The target is thioredoxin reductase, or possibly one domain of it: MSKFGELIDVNIPVLLDFFAEESEPSKAMHDVLHDVAAALGDKAKVIKIDVEKNQELTEALRVKGLPTLIVYKDGEMKWRHTGTQDANTLISIIEEYL

The starting antibody Fv, with its heavy chain (HC) and light chain (LC) each numbered sequentially: VH: EVQLVESGGGLIQPGGSLRLSCAASGLTVSDYAMSWVRQAPGKGLEWVSVLSVGGSTKYAGSVKGRFTISRDNSKNTLYLQMNSLRAEDTAVYYCARLTLMQPYDVWGQGTTVTVSS VL: DIQMTQSPSSLSASVGDRVTITCRASQSVRDFLNWYQQKPGKAPKLLIYAADDLESGVPSRFSGSGSGTDFTLTISSLQPEDFATYYCQQTYSGYPWTFGPGTKVDIK

Every structure and binding effect described here is a computational prediction, not a measurement.

What happens with HC Ser52His, Gly54Lys and Pro103Phe? The modelled interface improves greatly, and this becomes the baseline. In CDR-H2, the small original residues only graze target Asp9. HC His52 now rests against target Asp9 and Gly75 and hydrogen-bonds to the Asp74 backbone. HC Lys54 lies along target Glu6 and Asp9, bonding to Asp9 through its backbone. In CDR-H3, Phe103 just reaches target Arg62. Fuller coverage of the acidic patch plausibly helps, but no swap can be credited alone.

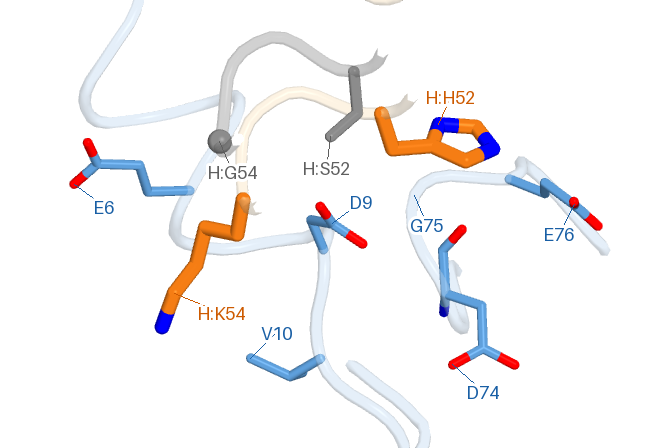
HC Ser52His and Gly54Lys near target Glu6, Asp9, Asp74 and Gly75, with old side chains gray, new ones orange and target residues blue. These views use one predicted model apiece and draw its polar contacts as dashes; some don't hold up in repeat predictions, and the text doesn't count them.

How do LC Arg30Lys, Phe32Arg and Tyr92Ile fare? They are expected to reduce affinity, so the baseline stays. In CDR-L1, Arg30 leans on target Trp79, and Phe32 covers the target strand from Met77 to Trp79. Their replacements only skim the surface, while LC Ile92 loses the tyrosine's faint contact. Trading a flat ring for a flexible, charged side chain may contribute.

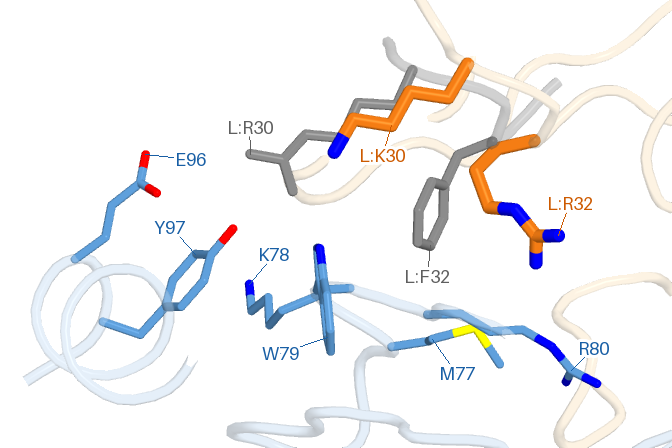
LC Phe32Arg and Arg30Lys beside target Met77, Lys78, Trp79 and Arg80.

What about LC Tyr92Glu with Gly94Ser, both in CDR-L3? This design is predicted to bind more tightly and becomes the baseline. LC Tyr92 only brushes target Lys78 and Tyr97, and the glutamate has no lasting contact. LC Ser94 comes lightly against target Glu76 and Lys78, and LC Arg30 gains a hydrogen bond to the Lys78 backbone. With other contacts lost, including LC Phe32 on target Trp79, the gain has no clear explanation.

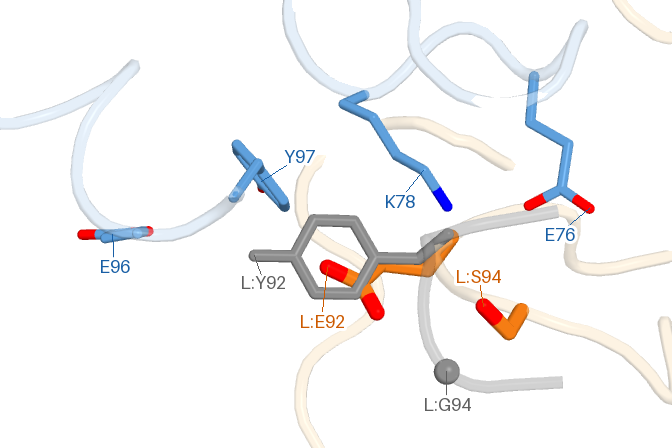
LC Tyr92Glu and Gly94Ser near target Glu76, Lys78 and Tyr97.

What follows from HC Lys54Leu and LC Phe32Lys? The modelled interface deteriorates sharply, and both are dropped. HC Leu54 keeps the lysine's contacts with target Glu6 and Asp9, though without its charge. LC Lys32 bonds to the target Met77 backbone but gives up the ring's packing on Met77 and Lys78, which seems the likelier cost.

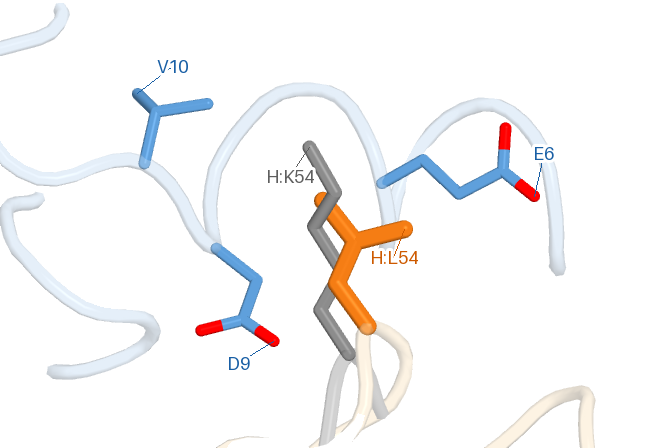
HC Lys54Leu beside target Glu6, Asp9 and Val10.

How does the design respond to HC Asp31Gln, His52Arg and Lys54Tyr? It is predicted to bind far more weakly and is set aside. In CDR-H1, Gln31 loses the aspartate's contact with target Ser2 and only grazes Met1. HC Arg52 leaves target Gly75 but bonds to the Asp74 backbone and forms a salt bridge with Glu76. HC Tyr54 still lies on target Glu6 and Asp9 but loses the backbone hydrogen bond. The bulkier residues may fit poorly despite the new ion pair.

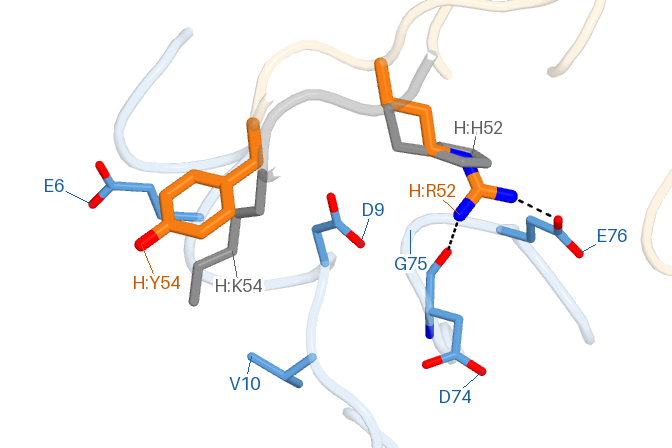
HC Lys54Tyr and His52Arg near target Glu6, Asp9, Asp74 and Glu76.

What do LC Phe32Asn, Tyr49Lys and Ser93Pro do? They are expected to hurt badly, leaving the baseline in place. LC Asn32 loses target Met77 and Lys78, although LC Pro93 settles against both. In the framework, LC Lys49 abandons the tyrosine's contact with target Arg62, perhaps through charge repulsion, and the salt bridge from LC Glu55 to Arg62 also disappears.

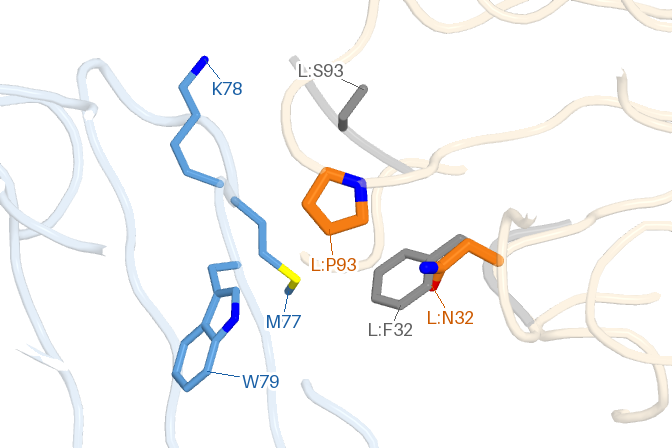
LC Ser93Pro and Phe32Asn near target Met77, Lys78 and Trp79, with the old binder laid onto the new pose.

And LC Phe32Leu on its own? It is computed to be strongly unfavorable and is rejected. Where phenylalanine sits against target Met77 and Lys78, leucine only grazes Met77, and polar contacts gained elsewhere do not compensate. Hydrophobicity alone appears insufficient, so the ring's breadth and flatness probably matter.

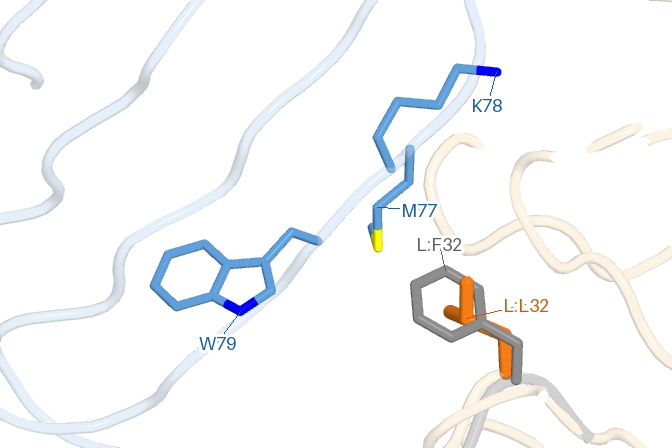
LC Phe32Leu beside target Met77, Lys78 and Trp79.

What comes of HC Asp31Glu and Lys54Ser? Predicted binding is essentially unchanged, and the baseline stays. HC Glu31 keeps the contact with target Ser2. HC Ser54 loses target Glu6 but retains the backbone bond to Asp9 and adds a side-chain hydrogen bond to it. A positive charge therefore seems dispensable at this position.

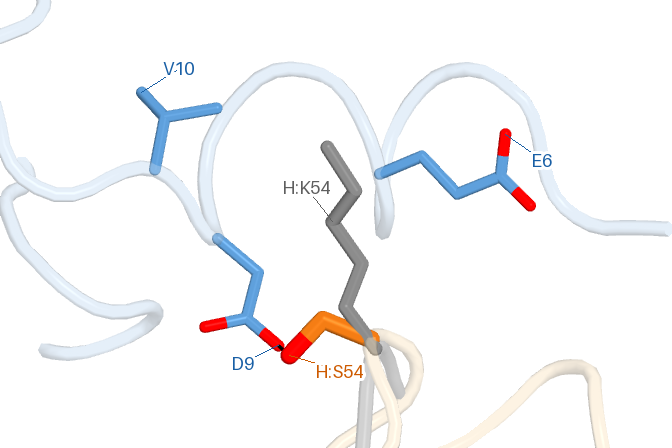
HC Lys54Ser beside target Glu6 and Asp9.

Where do LC Arg30Ser and Tyr95Asp lead? Expected affinity stays about level, and neither is kept. LC Ser30 loses the arginine's bond to the target Lys78 backbone, and LC Asp95 lacks the tyrosine's contact with target Glu76. HC His52 and Lys58 engage Glu76 instead, so losses and gains may cancel.

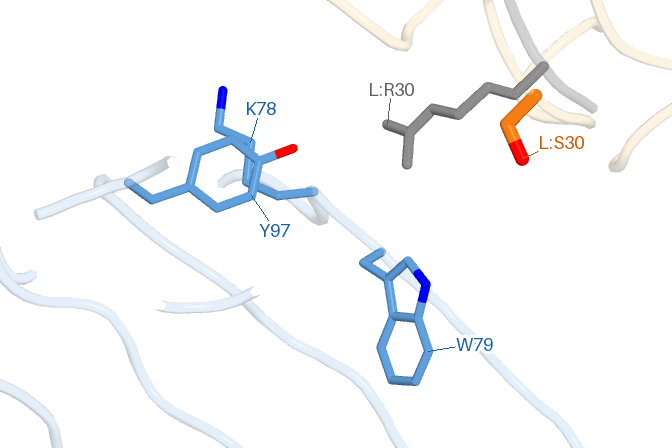
LC Arg30Ser near target Lys78, Trp79 and Tyr97.

How do HC Lys54Arg, HC Phe103Asn and LC Glu55Gln turn out? The modelled interface deteriorates greatly, so the baseline holds. HC Arg54 reproduces the lysine's contacts. HC Asn103 loses the ring's light touch on target Arg62, and neutral LC Gln55, in CDR-L2, loses the salt bridge to that same arginine. This points to the Arg62 site, without separating the swaps.

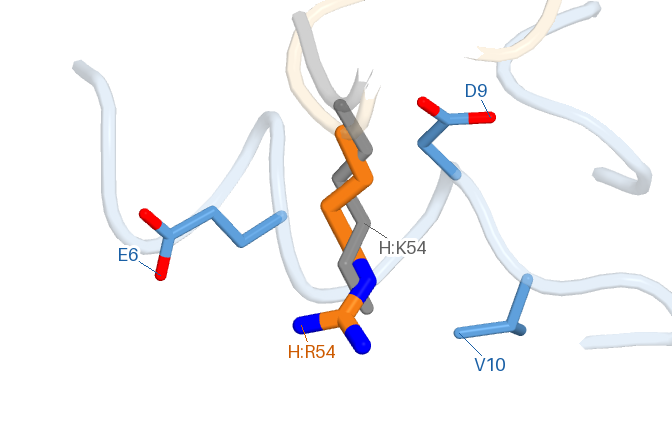
HC Lys54Arg beside target Glu6 and Asp9.

What is the effect of HC Val53Thr with LC Ser93Ile? The pair is expected to reduce affinity substantially and is discarded. HC Thr53 keeps valine's packing on target Gly5 and adds hydrogen bonds to that helix's backbone and to Asp9. LC Ile93 loses only faint contacts with target Glu76 and Lys78. The contacts do not explain the drop, though partly burying a hydroxyl or crowding CDR-L3 could be costly.

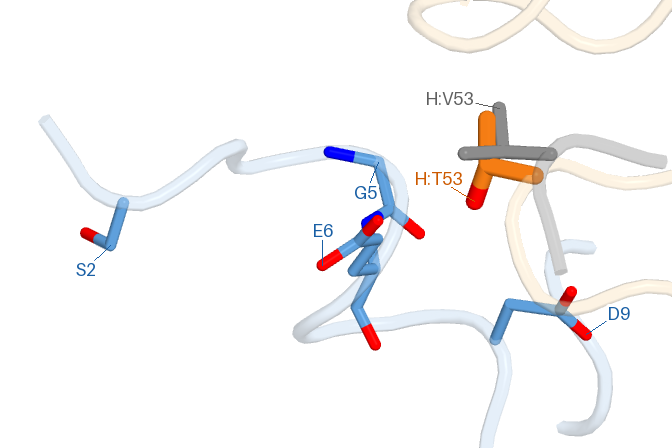
HC Val53Thr beside target Gly5, Glu6 and Asp9.

What does LC Phe32Ala do by itself? Binding is predicted to be much weaker, and the phenylalanine stays. Alanine's methyl group makes no lasting contact with target Met77 or Lys78. As with leucine, new polar contacts elsewhere fail to compensate, supporting the inference that this strand needs a broad cover.

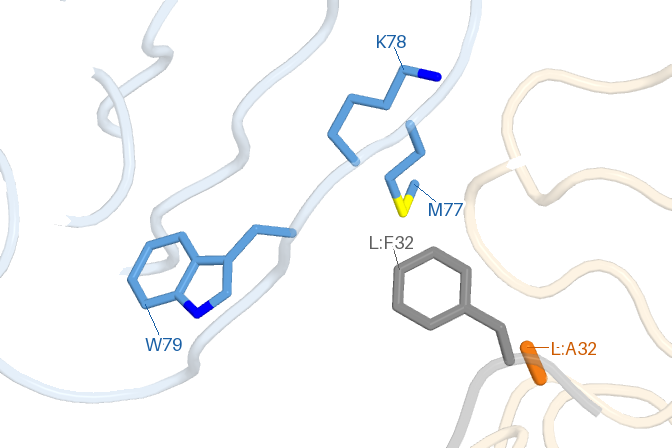
LC Phe32Ala beside target Met77, Lys78 and Trp79.

What about HC Gly55Pro and Phe103Ile? Together they are computed to be highly unfavorable and are not retained. HC Pro55 loses glycine's light contact with target Asp9, and neighboring HC Lys54 slips off target Glu6. HC Ile103 grazes target Arg62 much as phenylalanine does. Proline, which is rigid and has no backbone NH, may distort CDR-H2, though the lost ring could also matter.

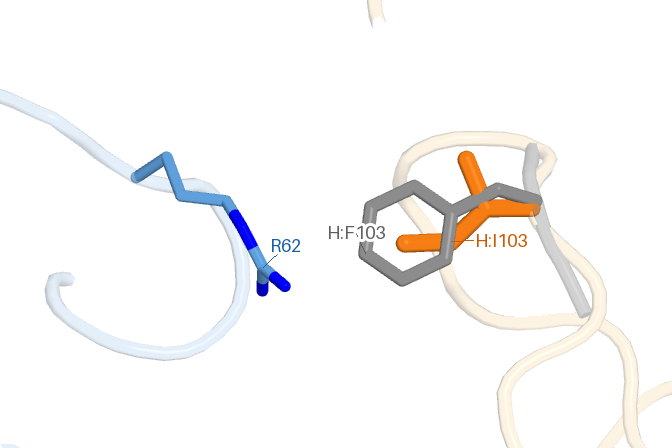
HC Phe103Ile near target Arg62.

How does LC Tyr95Gly fare? It is expected to enhance affinity and becomes the baseline. The tyrosine's packing on target Glu76 vanishes, but HC His52 now rests on that glutamate and hydrogen-bonds to it, while the HC Gly55 backbone bonds to target Asp9. Removing the ring may let CDR-H2 settle closer. These contacts also arise in rounds with no gain, so glycine's flexibility or lack of charge may contribute too.

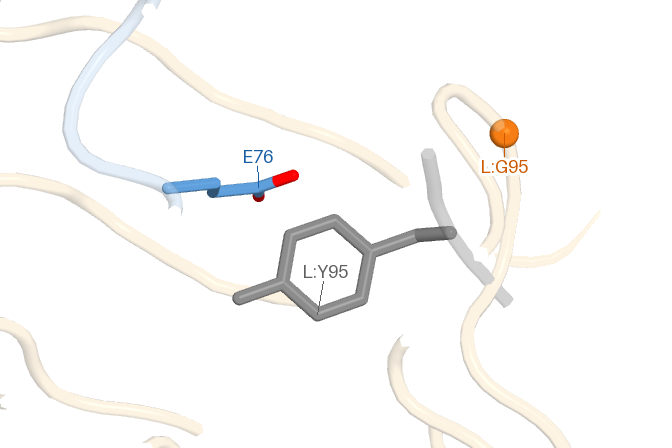
LC Tyr95Gly near target Glu76.

What happens with LC Ser94Gly? The modelled interface is about the same, so the serine stays. Either residue only brushes target Lys78. This hints that the earlier gain from LC Tyr92Glu and Gly94Ser owes more to the glutamate swap, although the surrounding loop has since changed.

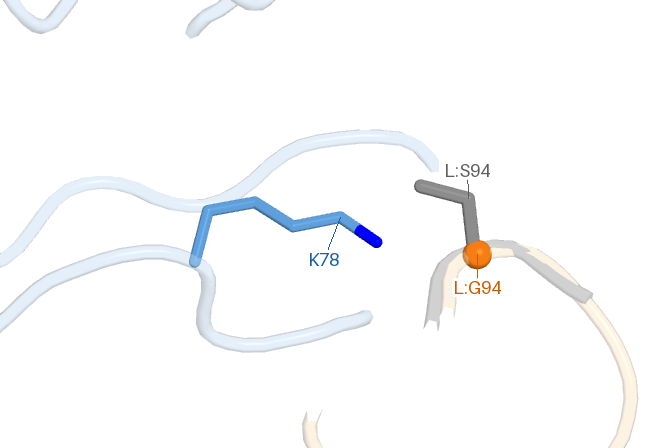
LC Ser94Gly near target Lys78.

Which design is best overall? It carries HC Ser52His, Gly54Lys and Pro103Phe with LC Tyr92Glu, Gly94Ser and Tyr95Gly. It is predicted to bind far more tightly than the start, and its interface is modelled with confidence.

Its sequence is: VH: EVQLVESGGGLIQPGGSLRLSCAASGLTVSDYAMSWVRQAPGKGLEWVSVLHVKGSTKYAGSVKGRFTISRDNSKNTLYLQMNSLRAEDTAVYYCARLTLMQFYDVWGQGTTVTVSS VL: DIQMTQSPSSLSASVGDRVTITCRASQSVRDFLNWYQQKPGKAPKLLIYAADDLESGVPSRFSGSGSGTDFTLTISSLQPEDFATYYCQQTESSGPWTFGPGTKVDIK

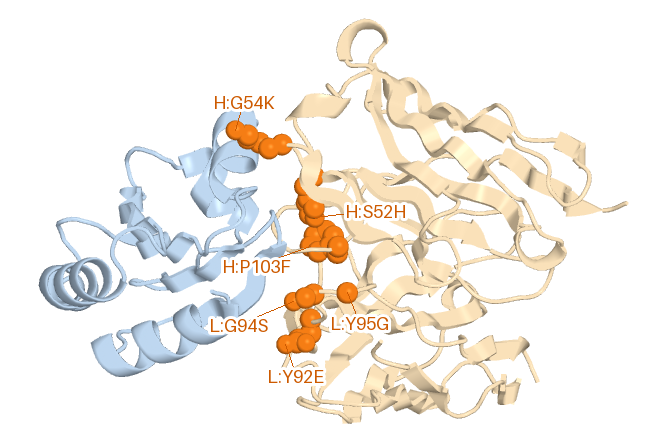
The whole final complex, with the target pale blue, the binder pale orange and side chains that differ from the start as orange spheres.

What does this target want from a binder? Most clearly, the predictions favor a broad aromatic ring at LC 32, covering target Met77 and Lys78. They also favor a CDR-H2 that hydrogen-bonds to target Asp9, largely through its backbone, with HC Val53 on the target helix, lysine or serine at HC 54 and glycine at HC 55. Target Glu76 is met by HC His52, Lys58 and Gln102 and by LC Trp97, with glycine preferred to tyrosine at LC 95.

Around target Arg62, the favored design keeps acidic LC Glu55, aromatic LC Tyr49 and HC Phe103, though none is tested alone. Hydrophobic HC Leu100 and Met101, never varied, cover target Phe4 and Leu61 between them.

The predictions argue against shrinking the LC 32 ring and, less directly, against putting a charge there, stiffening CDR-H2 with proline or removing the partners of target Arg62. They give little reason to trade close packing for extra hydrogen bonds or salt bridges, which repeatedly appear in designs expected to bind more weakly.